Engineer: The target is an Hsp20/alpha crystallin family protein from Thiohalomonas denitrificans, possibly just one domain, and the binder is an antibody Fv.

The target sequence: MARHKEQFWLTRRMRVSAERRIQPLRWRPPTDIYRTGYGWMVKFELAGVEEEAVQVLLQGHWLRLSGSRVDLECSKGAEPHTLEITYSHFERTVELPIEAEGARLETEYRCGMFLVHIIEEGTTS

The starting heavy and light chains: VH: EVQLVESGGGLVQPGGSLRLSCAASGYDFEDYDIHWVRQAPGKGLEWIGGIYPELDLKIFSPKFKGRFTISADTSKNTAYLQMNSLRAEDTAVYYCARSLLFFVLAYWGQGTLVTVSS VL: DIQMTQSPSSLSASVGDRVTITCRASSSQGVNAVHWYQQKPGKAPKLLIYSTRILQSGVPSRFSGSRSGTDFTLTISSLQPEDFATYYCQQIYDYSTFGQGTKVEIK

Co-folded model of the target and the binder:
Amino acid sequence: MARHKEQFWLTRRMRVSAERRIQPLRWRPPTDIYRTGYGWMVKFELAGVEEEAVQVLLQGHWLRLSGSRVDLECSKGAEPHTLEITYSHFERTVELPIEAEGARLETEYRCGMFLVHIIEEGTTS
Amino acid sequence: EVQLVESGGGLVQPGGSLRLSCAASGYDFEDYDIHWVRQAPGKGLEWIGGIYPELDLKIFSPKFKGRFTISADTSKNTAYLQMNSLRAEDTAVYYCARSLLFFVLAYWGQGTLVTVSS
Amino acid sequence: DIQMTQSPSSLSASVGDRVTITCRASSSQGVNAVHWYQQKPGKAPKLLIYSTRILQSGVPSRFSGSRSGTDFTLTISSLQPEDFATYYCQQIYDYSTFGQGTKVEIK
């Protein structure tokens, strides 16, 4: 059970209503899952993330993604006024409806979207 | 404060077995991977394997698969390394380490010495 | 299996020197990033840099990381007395492996 992850997200929601400067320890990218002809495609919203900072693991029917989004430098003397963008470490664990054992992963990153193609054994994409 | 304490090291004969413990505190145990890394005297670091306790997901170096197993007990906030069929070359300091991100090992225990000799 | 070869295996340097340590992957396929660790005698390793160039919290800015092809480099721009240690790189393609280490000694 992901109790800590739920607490983490609840704290993040409260940040918008109570505290402008509280950042979560690990943020959770929005994610879409598609069933495809070759297997699966999972799309993560990762704007501002360097591709080399992203790790992806496939373990059974779990796809695990992690990495870091580094804040852009601000002008010296800038005072925060409204802060909504989440930085630092992210992690997302996605349950696939069926096991993808033996699958090959291909990734691409374009326009802030990180795509993971999960290509099932014996297929071509 | 994140703390990791290894225990269970000691002297064991070749062919024997030993279980190491990694007691974790200062964070939510289920949320981060825990890894085992060893270092033979005067030698470099060698990654053994890791576990993601929330989902009981394990990964091993091919070198150790079959002889070593990793488990976790979330009720005790403790990870374990079970070592079987020990050999002299398994003599090393064994560390546990908690991830920052999957394999990024940000927090380390002090290590526990395992000596395999007759 | 992907092997990480560090060079040099040891070096001697003076305080203030610029030091570079290289970690080379045996194959360009699949190695996207490395992590760097510092270890002093009798102590556990300490994370310095992850994802090739991101400094861990509390690590001085004199440490930096970079990549060129299959070569990953740790640079210490101006060596300090507390930097004499052994340095390891770590790769994580399908599973993790460490380089063999680079010992940085006082000249």
């Amino acid at each position: 059970m992901a109790r800590h992850k739920e607490q983490f997200w609840l704290t993040r929601r409260m940040r918008v209503s109570a505290e402008r400067r509280i950042q979560p320890l690990r943020w959770r990218p929005p994610t879409d899952i598609y069933r495809t002809g070759y297997g699966w495609m999972v799309k993560f919203e990762l704007a501002g993330v360097e591709e080399e900072a992203v790790q992806v693991l496939l373990q059974g029917h779990w796809l695990r993604l992690s990495g870091s989004r580094v804040d852009l430098e601000c002008s010296k003397g800038a005072e925060p006024h409204t802060l909504e963008i989440t930085y630092s470490h992210f992690e997302r664990t996605v349950e696939l409806p069926i096991e993808a054992e033996g699958a090959r992963l291909e990734t691409e990153y374009r326009c802030g979207m990180f795509l993971v193609h999960i290509i099932e054994e014996g297929t071509t994409s | 404060e994140v703390q990791l304490v290894e225990s269970g090291g000691g002297l064991v004969q070749p062919g024997g077995s030993l279980r190491l413990s990694c007691a974790a505190s200062g964070y939510d145990f289920e949320d981060y991977d825990i890894h085992w890394v060893r270092q033979a005297p005067g030698k470099g670091l060698e990654w053994i394997g890791g576990i993601y306790p929330e989902l009981d997901l394990k990964i091993f170096s091919p070198k150790f698969k079959g002889r070593f197993t990793i488990s976790a007990d979330t009720s005790k906030n403790t990870a374990y390394l079970q070592m079987n069929s020990l050999r002299a070359e398994d003599t090393a300091v064994y560390y546990c380490a908690r991830s920052l991100l999957f394999f990024v090992l940000a927090y380390w225990g002090q290590g526990t010495l395992v000596t395999v000799s007759s | 299996d992907i092997q990480m070869t560090q060079s040099p295996s040891s070096l001697s340097a003076s305080v203030g020197d610029r030091v570079t340590i290289t970690c080379r992957a045996s194959s360009s396929q699949g190695v996207n990033a490395v992590h760097w660790y510092q270890q002093k005698p009798g102590k556990a390793p300490k994370l310095l840099i992850y994802s090739t160039r991101i400094l861990q919290s509390g690590v001085p800015s004199r440490f930096s990381g970079s990549r060129s092809g299959t070569d990953f480099t740790l640079t210490i721009s101006s060596l300090q007395p507390e930097d004499f240690a052994t340095y390891y790189c770590q790769q994580i393609y399908d599973y993790s492996t460490f380089g063999q280490g680079t010992k940085v000694e006082i000249k």

Where is the site?

Analyst: Mostly on target strands spanning Q55 to S68 and H89 to T93, flanked by acidic E50 and E52 and by R26. Numbering is sequential along each chain. All structures and binding outcomes here are predictions, with no measured affinity behind them.

Engineer: What does light-chain I54->Y do in CDR-L2?

Analyst: Predicted affinity is essentially unchanged. Isoleucine rests against target V70. Tyrosine keeps that contact, reaches target A53 and hydrogen-bonds to target E50, but to no evident benefit, so isoleucine stays.

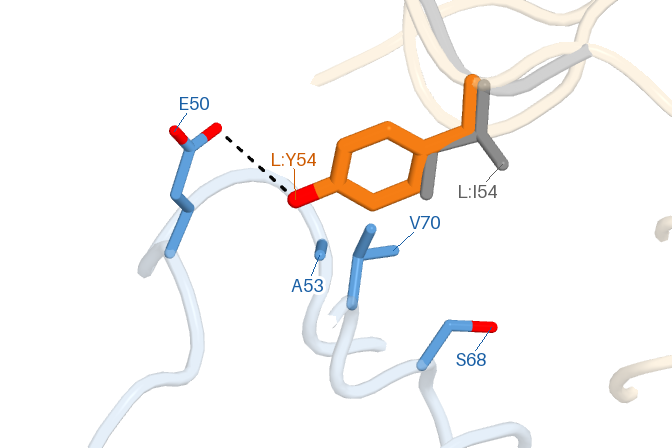
Light-chain I54->Y beside target E50, A53 and V70, with the old side chain gray, the new one orange and target residues blue. Dashes in these pictures mark polar contacts in a single prediction; the description keeps to bonds found in a majority of the models.

Engineer: And heavy-chain L57->F/light-chain T52->P?

Analyst: The pair is predicted to impair binding. In CDR-H2, leucine lies against target Q59 and W62, and phenylalanine also reaches target L57 and R64. Proline presses closer to target E52 than threonine does, while light-chain I92 loses target Q55. Bulk or backbone stiffening may shift the fit, but neither mutation can be singled out.

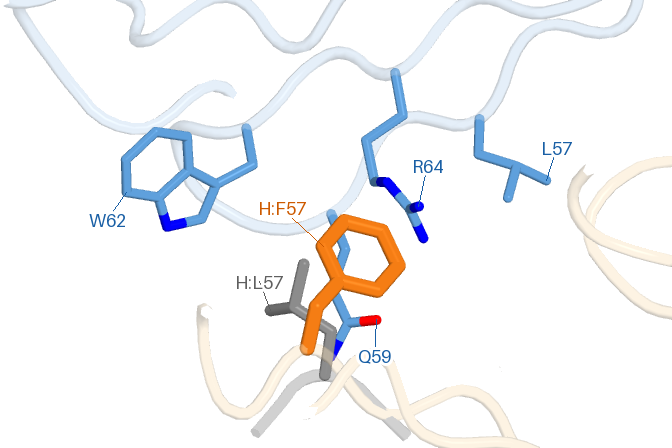
Heavy-chain L57->F with target L57, Q59, W62 and R64.

Engineer: What about light-chain A33->Q, in CDR-L1?

Analyst: Predicted affinity is higher. Alanine only grazes target E52, whereas glutamine hydrogen-bonds to the backbone of target E52 and V54. Light-chain Y50 also gains a hydrogen bond to target H89. The longer amide side chain probably helps by reaching backbone groups that a methyl cannot satisfy. This candidate becomes the parent sequence.

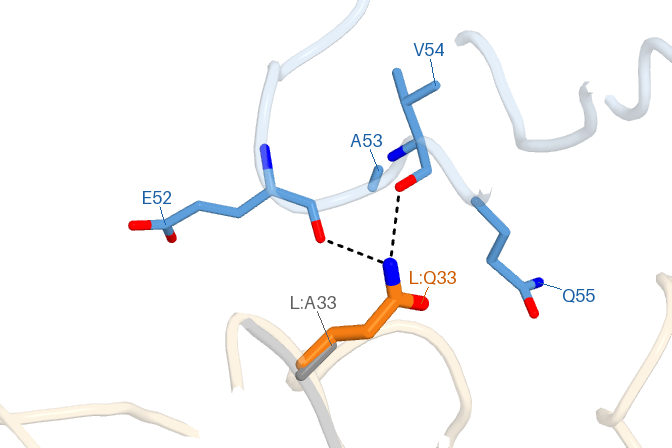
Light-chain A33->Q with target E52, A53, V54 and Q55.

Engineer: How does heavy-chain L57->I fare?

Analyst: Predicted affinity is lower. Isoleucine still meets target Q59 and W62, but heavy-chain F102 loses target Q55 and L57, and the light chain's new contacts apparently do not compensate. Side-chain shape seems to matter here, beyond hydrophobicity.

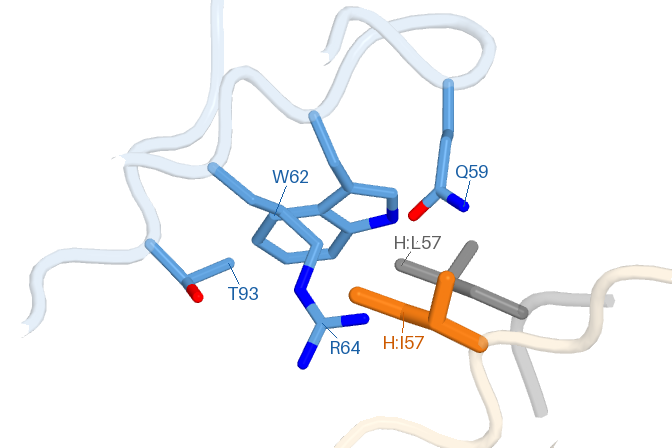
Heavy-chain L57->I with target Q59, W62, R64 and T93.

Engineer: Suppose CDR-L2 takes light-chain R53->S/I54->S.

Analyst: That is predicted to impair binding. In the parent sequence, the arginine forms a salt bridge with target E50 and the isoleucine covers target V70. Neither serine keeps a lasting contact, and light-chain R67 loses its salt bridge to target E52. Short, neutral side chains seem poorly suited to this acidic edge.

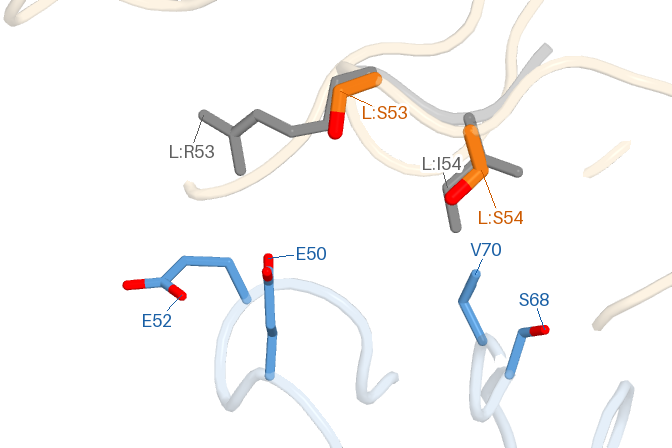
Light-chain R53->S/I54->S with target E50, E52, S68 and V70.

Engineer: What happens with heavy-chain L55->H, in CDR-H2?

Analyst: Predicted binding holds about level. Histidine sits against target W62 as leucine does, suggesting that either can cover the tryptophan ring. Leucine stays.

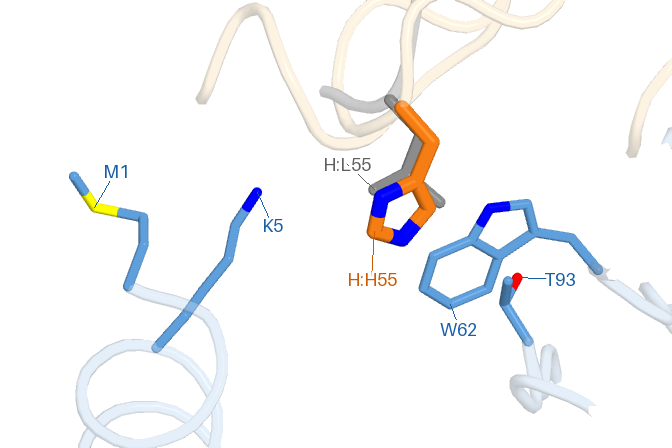
Heavy-chain L55->H with target M1, K5, W62 and T93.

Engineer: And light-chain I92->T, in CDR-L3?

Analyst: There is little change in predicted affinity. Threonine's hydroxyl allows a hydrogen bond to target Q55 in place of isoleucine's nonpolar contact, apparently an even trade. The parent sequence stands.

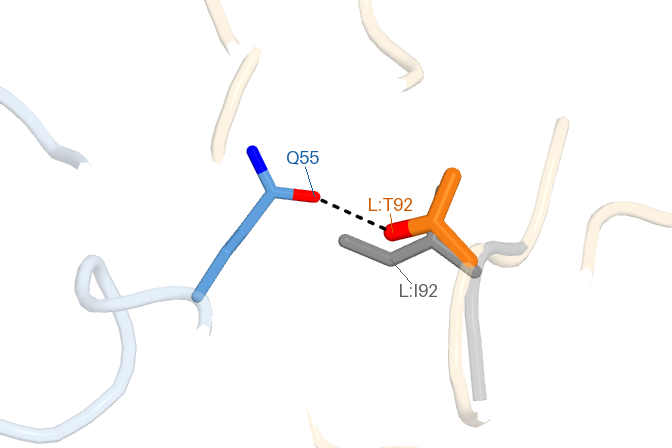
Light-chain I92->T with target Q55.

Engineer: What does heavy-chain D31->V do in CDR-H1?

Analyst: It leaves predicted affinity about the same. Both residues hydrogen-bond to target R26 through their backbone, which may be why the negative charge is dispensable. Light-chain N32 gains a hydrogen bond to the backbone of target V54, but the candidate is not carried forward.

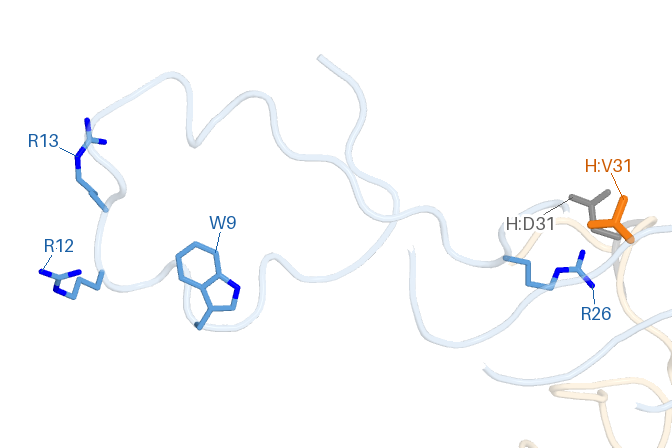
Heavy-chain D31->V with target W9, R12, R13 and R26.

Engineer: How about light-chain S51->I, in CDR-L2?

Analyst: No real change in binding is predicted. Isoleucine keeps serine's contact with target A53 and adds target G67, while light-chain Q33 loses its hydrogen bond to target V54. These may cancel out, and serine stays.

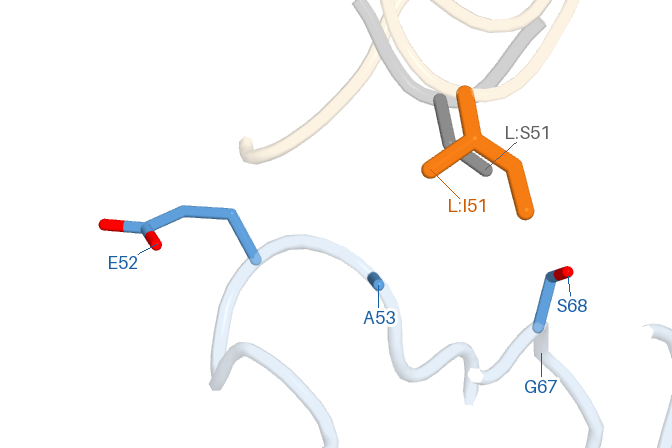
Light-chain S51->I with target E52, A53, G67 and S68.

Engineer: What comes of heavy-chain Y32->L/light-chain N32->H?

Analyst: Predicted affinity is lower. Tyrosine lies against target R26, which leucine only brushes, and histidine loses asparagine's faint contact with target E51, E52 and V54. Light-chain Y50, R67 and I92 also lose interactions with target H89, E52 and Q55, respectively. The loosening is widespread, and either mutation could be responsible.

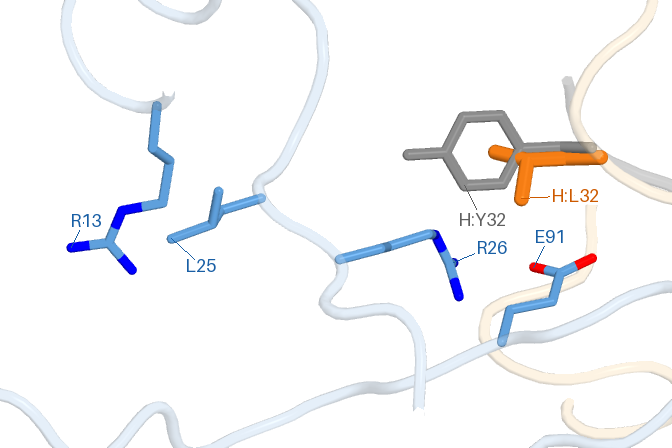
Heavy-chain Y32->L with target R13, L25, R26 and E91.

Engineer: And heavy-chain E30->D/E54->A?

Analyst: Predicted affinity hardly moves. In the parent sequence, neither glutamate holds a persistent contact with the target, and nor do their replacements, so these CDR-H1 and CDR-H2 positions look peripheral. Both glutamates remain.

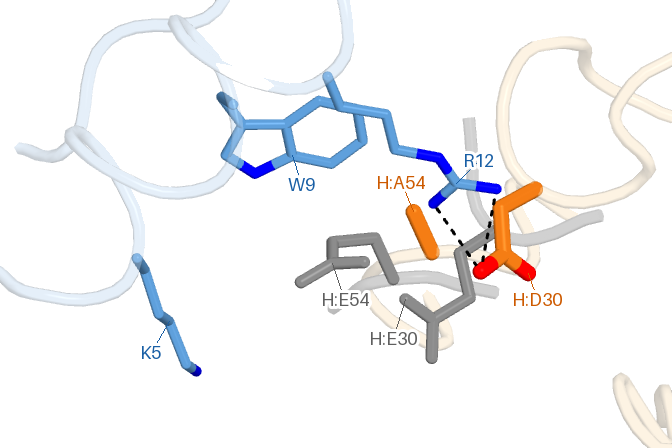
Heavy-chain E30->D/E54->A with target K5, W9 and R12.

Engineer: What about heavy-chain Y32->F/L57->D?

Analyst: This is predicted to impair binding severely. The complex has no reliable modelled arrangement, so the new contacts cannot be read. Phenylalanine removes a hydroxyl near target R26, and aspartate puts a charge where leucine covers target Q59 and W62. The aspartate is the likelier cause, given that position's sensitivity, but the pair cannot prove it.

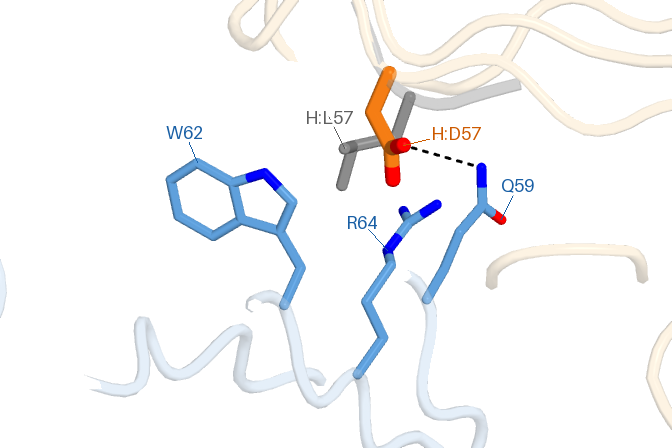
Heavy-chain L57->D with target Q59, W62 and R64.

Engineer: In CDR-H3, how does heavy-chain L101->I/F103->L fare?

Analyst: Predicted affinity is much lower. Isoleucine retains the contacts with target S66, G67 and H89, but the new leucine loses phenylalanine's hold on target L57. Light-chain Y50 also loses its hydrogen bond to target H89, though light-chain I92 gains one to target Q55. Uncovering that hydrophobic target leucine may be costly, but neither mutation is seen alone.

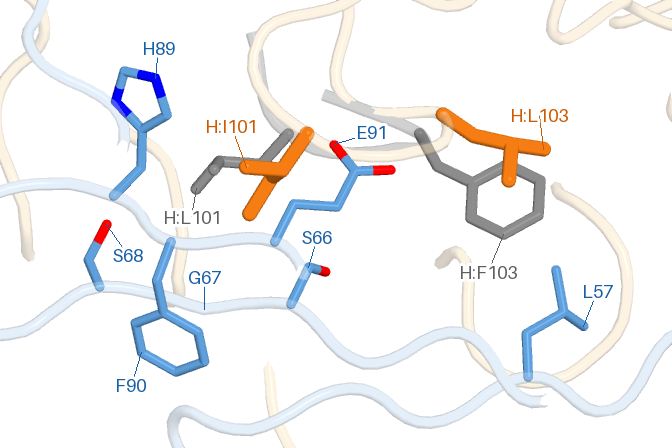
Heavy-chain L101->I/F103->L with target L57, S66, G67 and H89.

Engineer: And heavy-chain F102->I/light-chain I92->T?

Analyst: Together they are predicted to improve binding. At heavy-chain 102, in CDR-H3, isoleucine gives up target L57 and E91, keeps target Q55, R64, L65 and S66, and adds a backbone hydrogen bond to target S66. Threonine hydrogen-bonds to target Q55 through both backbone and side chain. Heavy-chain K58 gains a backbone hydrogen bond to target Q59, and heavy-chain F103 reaches target Q55, while light-chain Q33 trades its bond to target E52 for contact with target A53.

Light-chain I92->T alone is neutral in the predictions, so the gain probably comes from heavy-chain F102->I or the combination. The smaller side chain may let the loop settle closer to the strands. This is the new parent sequence.

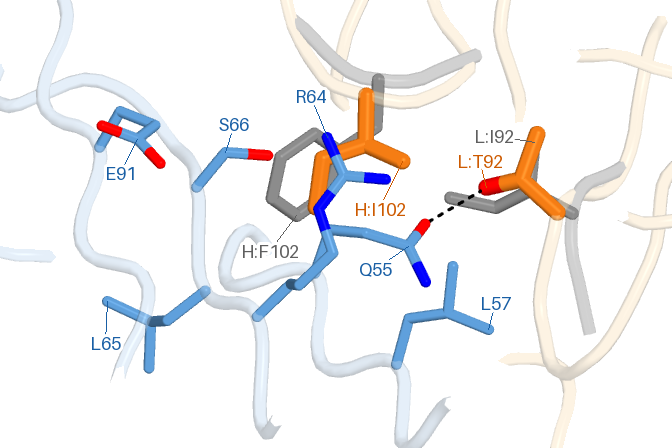
Heavy-chain F102->I/light-chain I92->T with target Q55, L57, R64, L65, S66 and E91.

Engineer: What does heavy-chain Y32->L/I59->V do?

Analyst: Predicted affinity is about equal to that of the parent sequence, which stays. Leucine maintains contact with target R26 this time, and valine, like isoleucine, merely skims target Q59. Heavy-chain R98 comes near target R26, a like charge, without evident cost. This hints that light-chain N32->H drives the earlier pair's predicted loss, although the parent sequences differ.

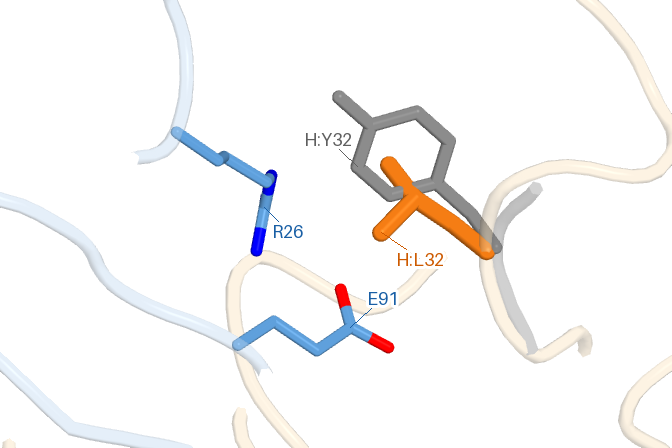
Heavy-chain Y32->L with target R26 and E91.

Engineer: Which design is best overall?

Analyst: The one carrying heavy-chain F102->I and light-chain A33->Q/I92->T. Its predicted binding is far better than the starting design's, and its interface is modelled with confidence.

Its sequences: VH: EVQLVESGGGLVQPGGSLRLSCAASGYDFEDYDIHWVRQAPGKGLEWIGGIYPELDLKIFSPKFKGRFTISADTSKNTAYLQMNSLRAEDTAVYYCARSLLIFVLAYWGQGTLVTVSS VL: DIQMTQSPSSLSASVGDRVTITCRASSSQGVNQVHWYQQKPGKAPKLLIYSTRILQSGVPSRFSGSRSGTDFTLTISSLQPEDFATYYCQQTYDYSTFGQGTKVEIK

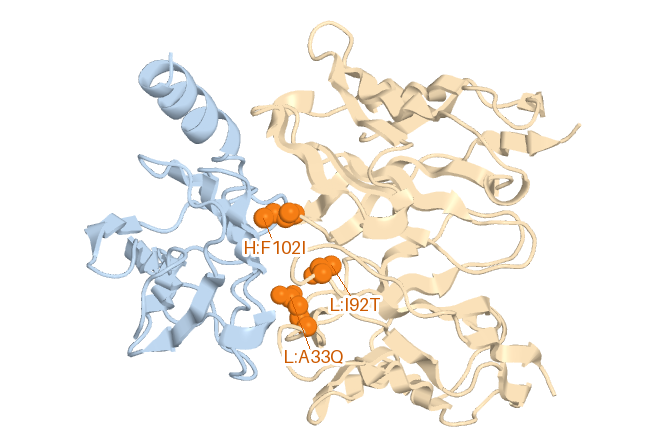
The whole final complex, with the target pale blue, the binder pale orange and side chains that differ from the start as orange spheres.

Engineer: So what does this target want from a binder?

Analyst: The predictions favor a hydrophobic CDR-H3 across the target strands: heavy-chain L100 and L101 at target H89, I102 along target R64 to S66, and F103 over target Q55 and L57. Beside it, they favor heavy-chain L57 against target Q59 and W62, with heavy-chain D33 paired to target R64.

On the light chain, they favor Q33 reaching the target backbone at V54, T92 bonding to target Q55 when combined with heavy-chain I102, R53 and R67 facing target E50 and E52, and a sizeable side chain at 54 over target V70.

They argue against replacing heavy-chain L57, even with isoleucine, changing heavy-chain L101 and F103 together, or cutting light-chain R53 and I54 down to serines. Heavy-chain 30, 31, 54 and 55 look more tolerant, and extra contacts alone do not ensure higher predicted affinity.